# Editing a minibinder against a flavin reductase family protein

The target is a flavin reductase family protein from a Candidatus Woesearchaeota archaeon.

Target sequence: MAIHDPRQLVLITCRGKAVVLGKARDAQDIIATSWHSPASQDPALYAVFVSNKLDFALNLLRHSRVFCVNFIVYELRAQAAFCARHAGEHIDKFKETELTGAECEKIDCPRIAEAVAHIECELQEDRTIGDHVLLVGKVVASEMKDARAKRLFQLGDAFTTTKD

Starting binder: NLPEVMEDVYDQSREYRPQMTNDELIDFYDESADLFHKYLEKLKAIDPDDEEATEKIVEEFREEMLKALEKVKKIVEAKQ

Here is the predicted structure of the unmutated complex.
Amino acid sequence: MAIHDPRQLVLITCRGKAVVLGKARDAQDIIATSWHSPASQDPALYAVFVSNKLDFALNLLRHSRVFCVNFIVYELRAQAAFCARHAGEHIDKFKETELTGAECEKIDCPRIAEAVAHIECELQEDRTIGDHVLLVGKVVASEMKDARAKRLFQLGDAFTTTKD
Amino acid sequence: NLPEVMEDVYDQSREYRPQMTNDELIDFYDESADLFHKYLEKLKAIDPDDEEATEKIVEEFREEMLKALEKVKKIVEAKQ
């Protein structure tokens, strides 16, 4: 159990071309991470750390230069667990989880309709730091749909949520 | 081909999922993902032109995935 837990578990959505063996293909992915934070108020920046093993998602992000941070409720923890275990290269995560893909407001990127808040980002910088890639996103849109929702948190290998 | 087999088993599971708890779903998803990665490594270890060996690995994967699905069916049956 990490000292920095519990942390809010979010879903990062991306869409773009993945360059695999020199050939670009249209694709999308949903990745789960608890490694994220506000990074700056002015300019508004958001930070996400993605494992460097997530080659498929990183290729999409590097090509498209956009991503959405989707804040989800505790009741979607099974869907989040699914997204954490597969790459979008092998399976259509929207189809299999039955999460609804909607269009972001400002960027060419899907967002999760079931999410209770969204942050839409233009990728400013991606930088390898140890075994993760830091993504610094300029916030171009944000929306709070339900401020009172019981959010999904990661606590070690378990999931938890907030108390009323 | 492993992704198609996995998708087929996931499609078959769809009617049972609404009756499962989140923890039961997570267990099914984790087992399924473990199987997929295990057999993907097995495919990487053989000559890709060996069609007989490839078919055997894919069929073994299907059999293991169907066993996982049977656990799902039994969970749902036990609630009725």

All structures and binding effects here come from computation, not measurement.

## Asn22→Tyr

Asn22→Tyr sharply reduces predicted binding. The original asparagine, in the binder's second helix, rests against the target's Arg77, while the mutant has no reliable bound pose. An aromatic ring may be too bulky for this spot. The starting design remains the current lead.

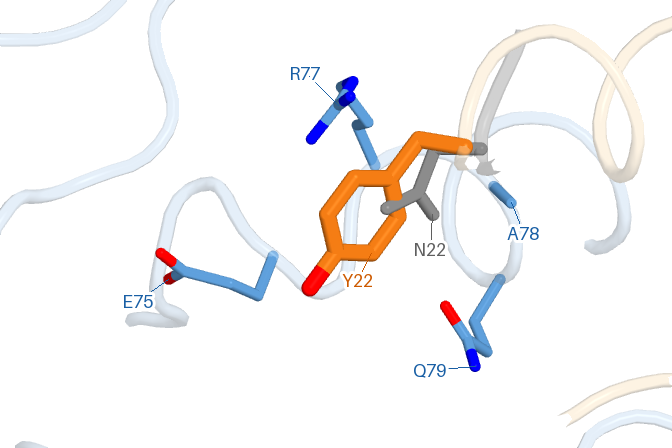
Asn22→Tyr near target Glu75, Arg77, Ala78 and Gln79, with the old side chain gray, the new one orange and target residues blue. Only one of the repeated predictions is pictured each time, with dashes for its possible hydrogen bonds; the text goes by what most predictions agree on, which may be fewer bonds.

## Pro3→Asn + Arg17→Thr + Leu25→Val + Tyr29→Ile

This mutant is computed to be strongly unfavorable, and its placement is uncertain. In the current lead, Pro3 grazes target His90, and Arg17 holds target Glu96 through a salt bridge and a backbone hydrogen bond. Leu25 and Tyr29 cover the target's Ala78, with the tyrosine also touching Phe82. Losing a charge while shrinking two packing side chains could explain the drop, though no single edit can be blamed.

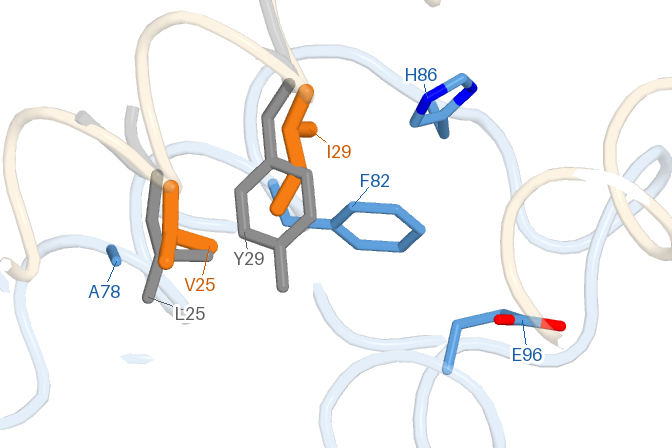
Tyr29→Ile and Leu25→Val, laid onto the earlier design's pose, with target Ala78, Phe82, His86 and Glu96.

## Asp30→Met

Asp30→Met is predicted to be very damaging. The aspartate, on the second helix, forms a salt bridge with target Arg85. Methionine still lies against that arginine but cannot balance its charge, which probably matters in this design.

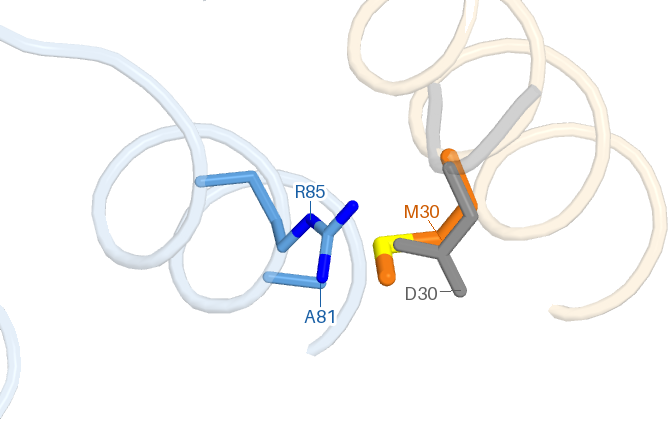
Asp30→Met beside target Ala81 and Arg85.

## Arg14→Lys + Arg17→Gly + Leu25→Gly + Phe36→Trp

Predicted binding is greatly reduced, and no dependable pose emerges. The binder's two arginines pair with target Glu96, and Arg14 also reaches target Glu98. Leu25 and Phe36 sit against the target's Ala78 and His90, respectively. Glycine removes a side chain and tends to loosen helices, so those two edits are plausible culprits.

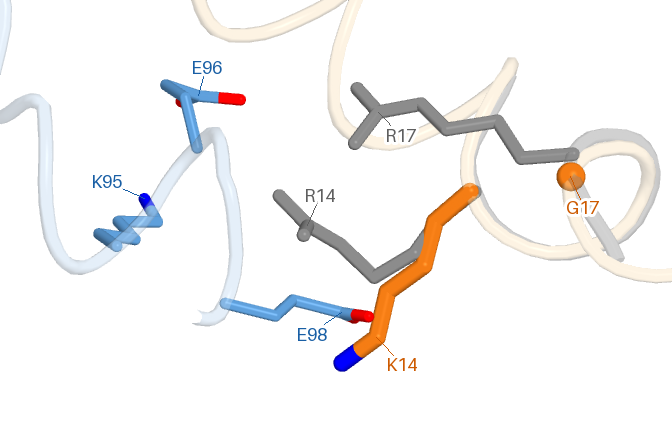
Arg14→Lys and Arg17→Gly, laid onto the earlier design's pose, with target Lys95, Glu96 and Glu98.

## Glu7→Val + Arg14→Gln + Asp30→Asn + Asp34→Gly

These edits together are computed to be highly unfavorable, leaving the binder without a convincing position. Replacing Glu7 removes a negative charge close to target Glu96. However, the mutant also gives up Arg14's salt bridges to target Glu96 and Glu98, and those from Asp30 and Asp34 to target Arg85. The lost pairings likely outweigh any relief from repulsion.

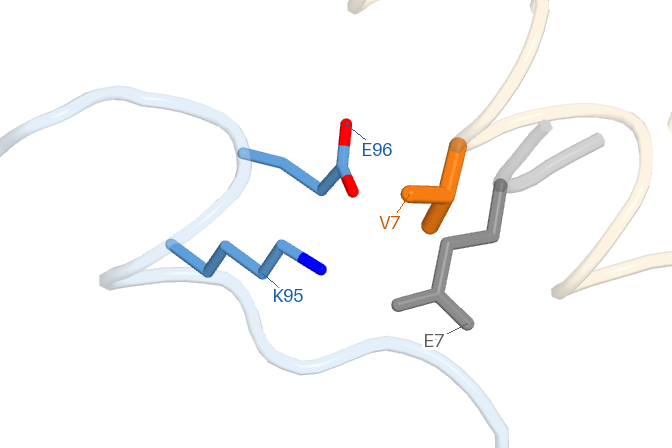
Glu7→Val near target Lys95 and Glu96.

## Glu7→Leu + Ala33→Arg + Phe36→Glu + Leu40→Met

The combination is predicted to be damaging. Leu7 picks up target Ile91, but binder Met6 and Tyr10 lose it. Where Ala33 fitted against the target's Arg85 and His86, Arg33 brings a positive charge close to Arg85. Neither Glu36 nor Met40 keeps its predecessor's contact with target His90, already faint for Leu40. Repulsion and lost packing may both contribute.

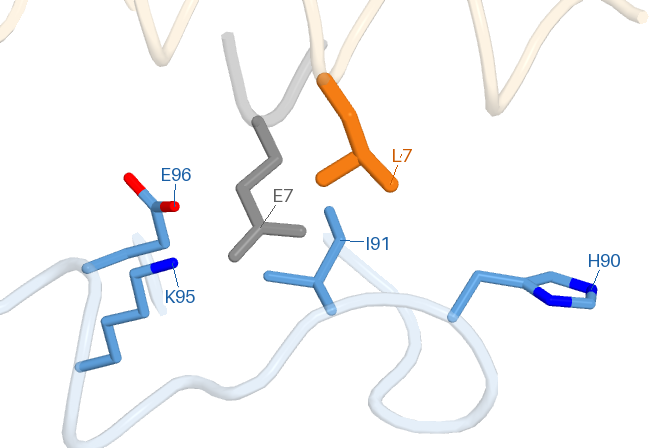
Glu7→Leu with target His90, Ile91, Lys95 and Glu96.

## Tyr29→Trp

With Tyr29→Trp, predicted binding is improved. Tryptophan touches the same target residues as tyrosine, Ala78 and Phe82, and its broader ring presumably covers this nonpolar patch more fully. Elsewhere, binder Pro3 settles against target His90 and Asp30 against target Arg85, while His37 loses its hydrogen bond to that arginine's backbone. This mutant becomes the current lead.

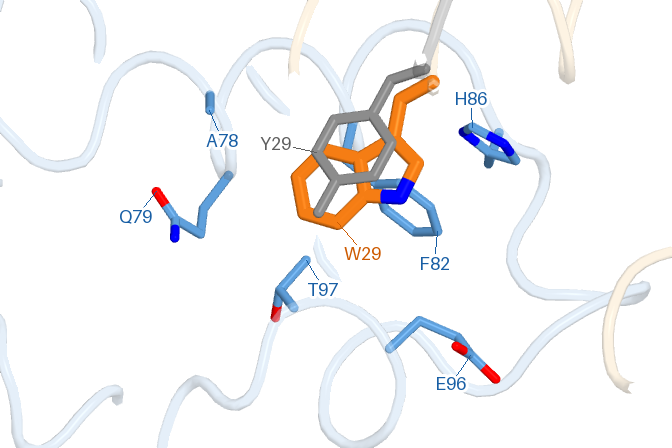
Tyr29→Trp among target Ala78, Gln79, Phe82, His86, Glu96 and Thr97.

## Ile26→Leu

Ile26→Leu is computed to be unfavorable. From the second helix, isoleucine spans the target's Arg77, Ala78, Ala81 and Phe159, whereas leucine keeps only Ala78 and Phe159. New polar contacts nearby, including a salt bridge from binder Asp23 to target Arg77, do not rescue it. Branching close to the backbone seems to suit this site better.

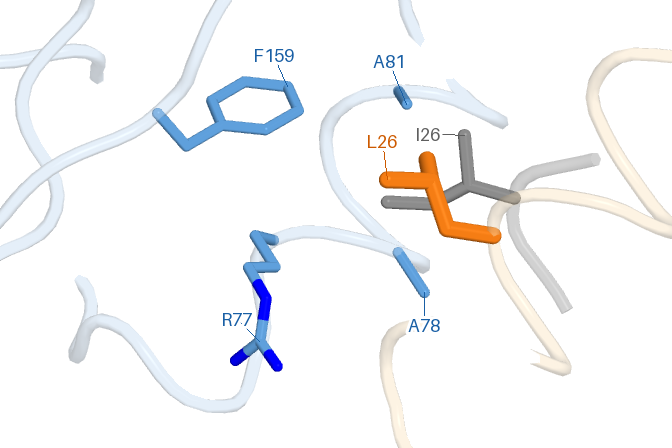
Ile26→Leu with target Arg77, Ala78, Ala81 and Phe159.

## Glu7→Lys

Predicted binding is reduced by Glu7→Lys. In the current lead, this first-helix glutamate lies near target Glu96 but also pairs with target Lys95. Lysine trades both interactions for contact with target Ile91, and binder Arg14 loses its bridge to target Glu98. Removing a repulsion is apparently not enough to offset these losses.

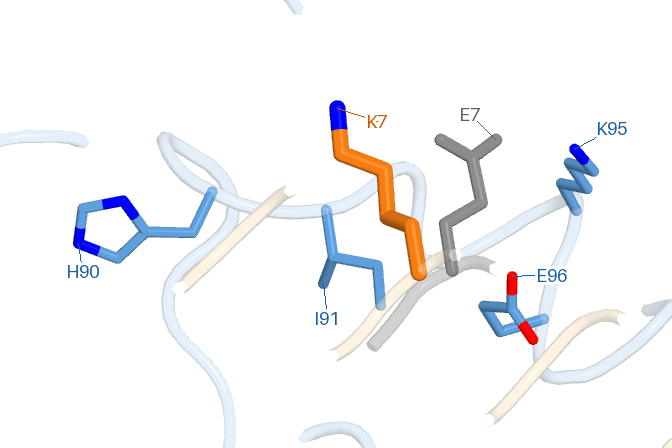
Glu7→Lys near target His90, Ile91, Lys95 and Glu96.

## Asn22→Ser

Asn22→Ser leaves predicted binding essentially unchanged. Serine keeps the contact with target Arg77 but lets go of target Ala78, while binder Asp23 gains a salt bridge to Arg77. These shifts may cancel out, and the current lead keeps its asparagine.

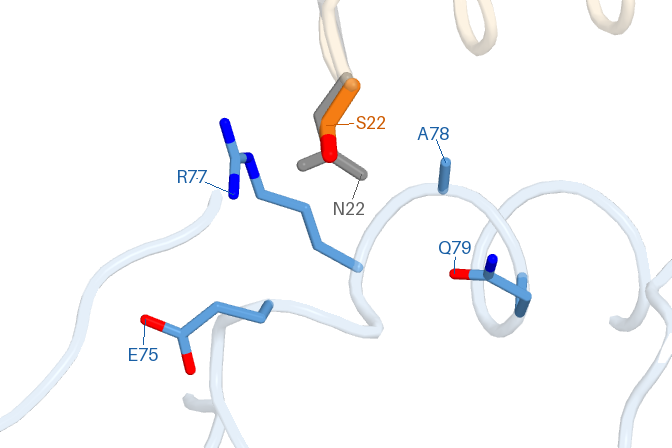
Asn22→Ser beside target Glu75, Arg77, Ala78 and Gln79.

## Glu7→Arg + Asn22→Gln + His37→Asp + Leu43→Gln

This set is predicted to be advantageous. Arg7 gives up glutamate's pairing with target Lys95 and lies against target Ile91, as lysine did, but it also hydrogen-bonds to the backbone of target His90. Gln22 keeps the packing on the target's Arg77 and Ala78, and its extra length allows hydrogen bonds to Gln79 and the Glu75 backbone.

Asp37 forms a salt bridge with target Arg85, which histidine only brushed. Position 43 has no lasting target contact before or after. Binder Asp23 also pairs with target Arg77, although Ile26 slips off target Ala81 and Asp30 eases away from Arg85. The new polar contacts plausibly explain the gain, but the credit cannot be divided. All four edits pass into the current lead.

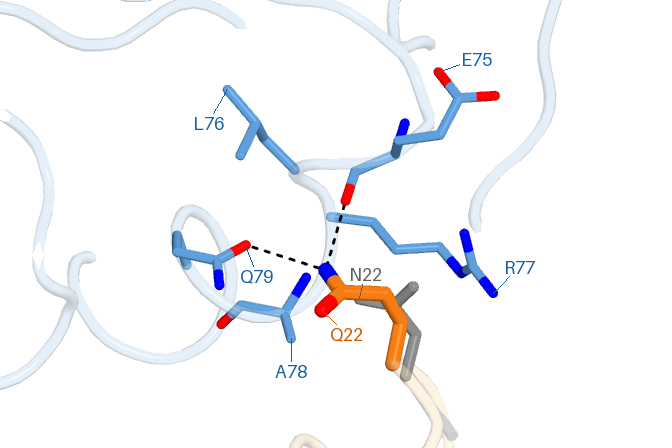
Asn22→Gln with target Glu75, Leu76, Arg77, Ala78 and Gln79.

## Arg7→Lys + Asp30→Glu + Ala33→Val + Phe36→Trp

Here predicted binding is reduced. Glu30 gains a salt bridge to target Arg85, Val33 extends its packing to target His86, and Trp36 stays on target His90. But Lys7 loses arginine's hydrogen bond to the target's His90 backbone and its contact with Ile91, and binder Met6 leaves target His86. A weaker hold by the first helix may be the cause.

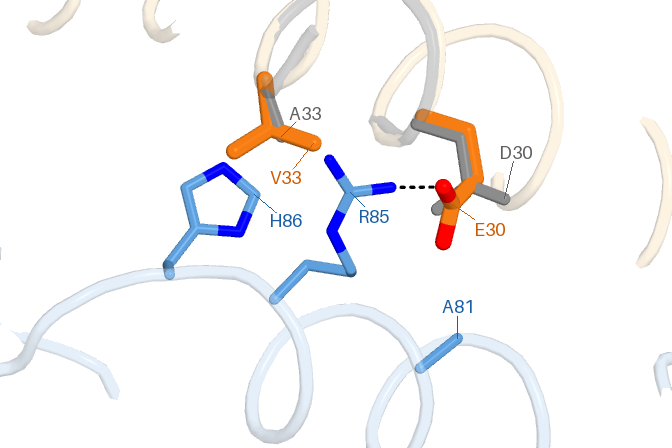
Ala33→Val and Asp30→Glu near target Ala81, Arg85 and His86.

## Tyr10→Trp + Leu25→Gly + Ile26→Thr + Asp30→Glu

This mutant is computed to be severely unfavorable, with no trustworthy pose. Tyr10 normally nestles among the target's Phe82, His86, Ile91 and Glu96 and hydrogen-bonds to His86, a fit that tryptophan might disrupt. Gly25 and Thr26 strip nonpolar surface from around target Ala78, while Glu30 lengthens an acid that hardly reached target Arg85. Their separate effects are unknown.

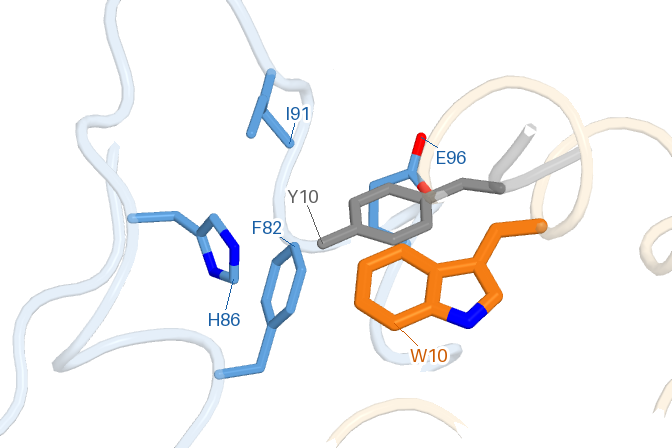
Tyr10→Trp among target Phe82, His86, Ile91 and Glu96.

## Ile26→Leu + Asp30→Gly + Ala33→Pro + Asp37→Glu

Predicted binding is heavily reduced. Leu26 keeps isoleucine's current partners, Gly30 remains marginal to target Arg85, and Pro33 touches the target's Arg85 and His86. Glu37, however, loses the salt bridge to Arg85, while binder Arg7 and Gln22 each shed a packing contact. These changes seem modest for such a drop, so glycine and proline may also be destabilizing the second helix.

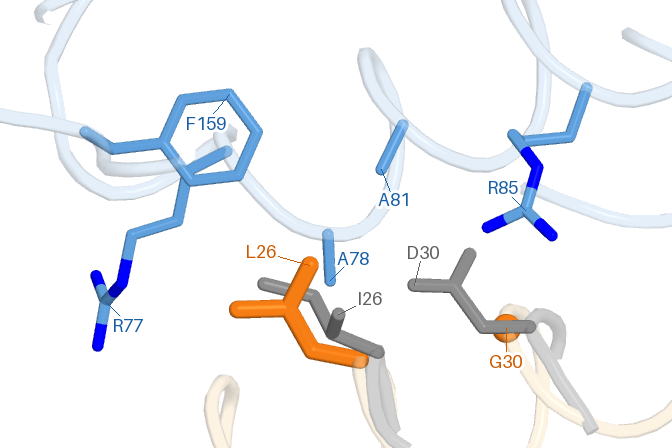
Ile26→Leu and Asp30→Gly with target Arg77, Ala78, Ala81, Arg85 and Phe159.

## Asp30→Leu

Asp30→Leu is predicted to be tolerated, with no clear gain. Leucine rests on target Arg85, which the aspartate now only skims, and binder Arg14 loses its bridge to target Glu98. Why is this so much milder than the earlier methionine? Perhaps Asp34 and Asp37 now satisfy Arg85, although both the side chain and its surroundings differ. The current lead keeps Asp30.

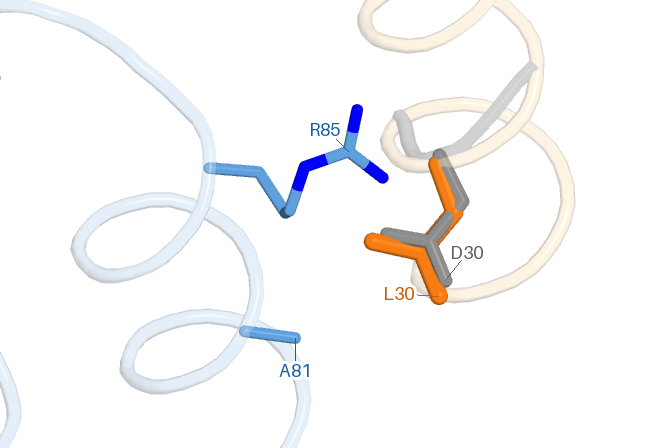
Asp30→Leu beside target Ala81 and Arg85.

## The resulting design

The best design carries Glu7→Arg + Asn22→Gln + Tyr29→Trp + His37→Asp + Leu43→Gln. Its predicted binding is far better than the starting binder's, and its interface is modelled with confidence.

Final binder: NLPEVMRDVYDQSREYRPQMTQDELIDFWDESADLFDKYLEKQKAIDPDDEEATEKIVEEFREEMLKALEKVKKIVEAKQ

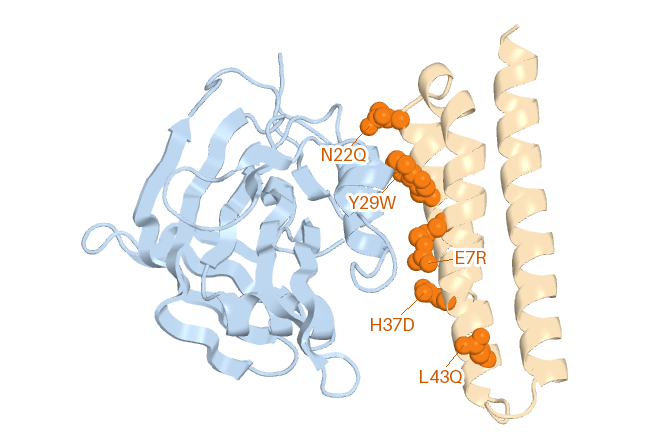
The whole final complex, with the target pale blue, the binder pale orange and side chains that differ from the start as orange spheres.

## What this target wants

The predictions favor nonpolar cover around the target's Ala78 and Phe82, supplied by binder Leu25, Ile26 and Trp29. The tryptophan is the only edit computed to help on its own. Binder Tyr10 bridges toward target His86 and Ile91, and Pro3 and Phe36 meet target His90, though these positions were only tested in combinations.

Around this packing, the predictions favor matched charges: binder Arg14 and Arg17 at the target's Glu96 and Glu98, Asp11 at Lys95, Asp23 at Arg77, and Asp34 and Asp37 at Arg85. Binder Arg7 and Gln22, both long hydrogen-bond donors, reach the target backbone.

The results argue against tyrosine at binder position 22, leucine at 26 and lysine at 7, and against removing Asp30 without other acids to serve target Arg85. With less certainty, since these edits came in groups, they also discourage a positive charge at binder position 33 and glycine or proline within the contacting helices.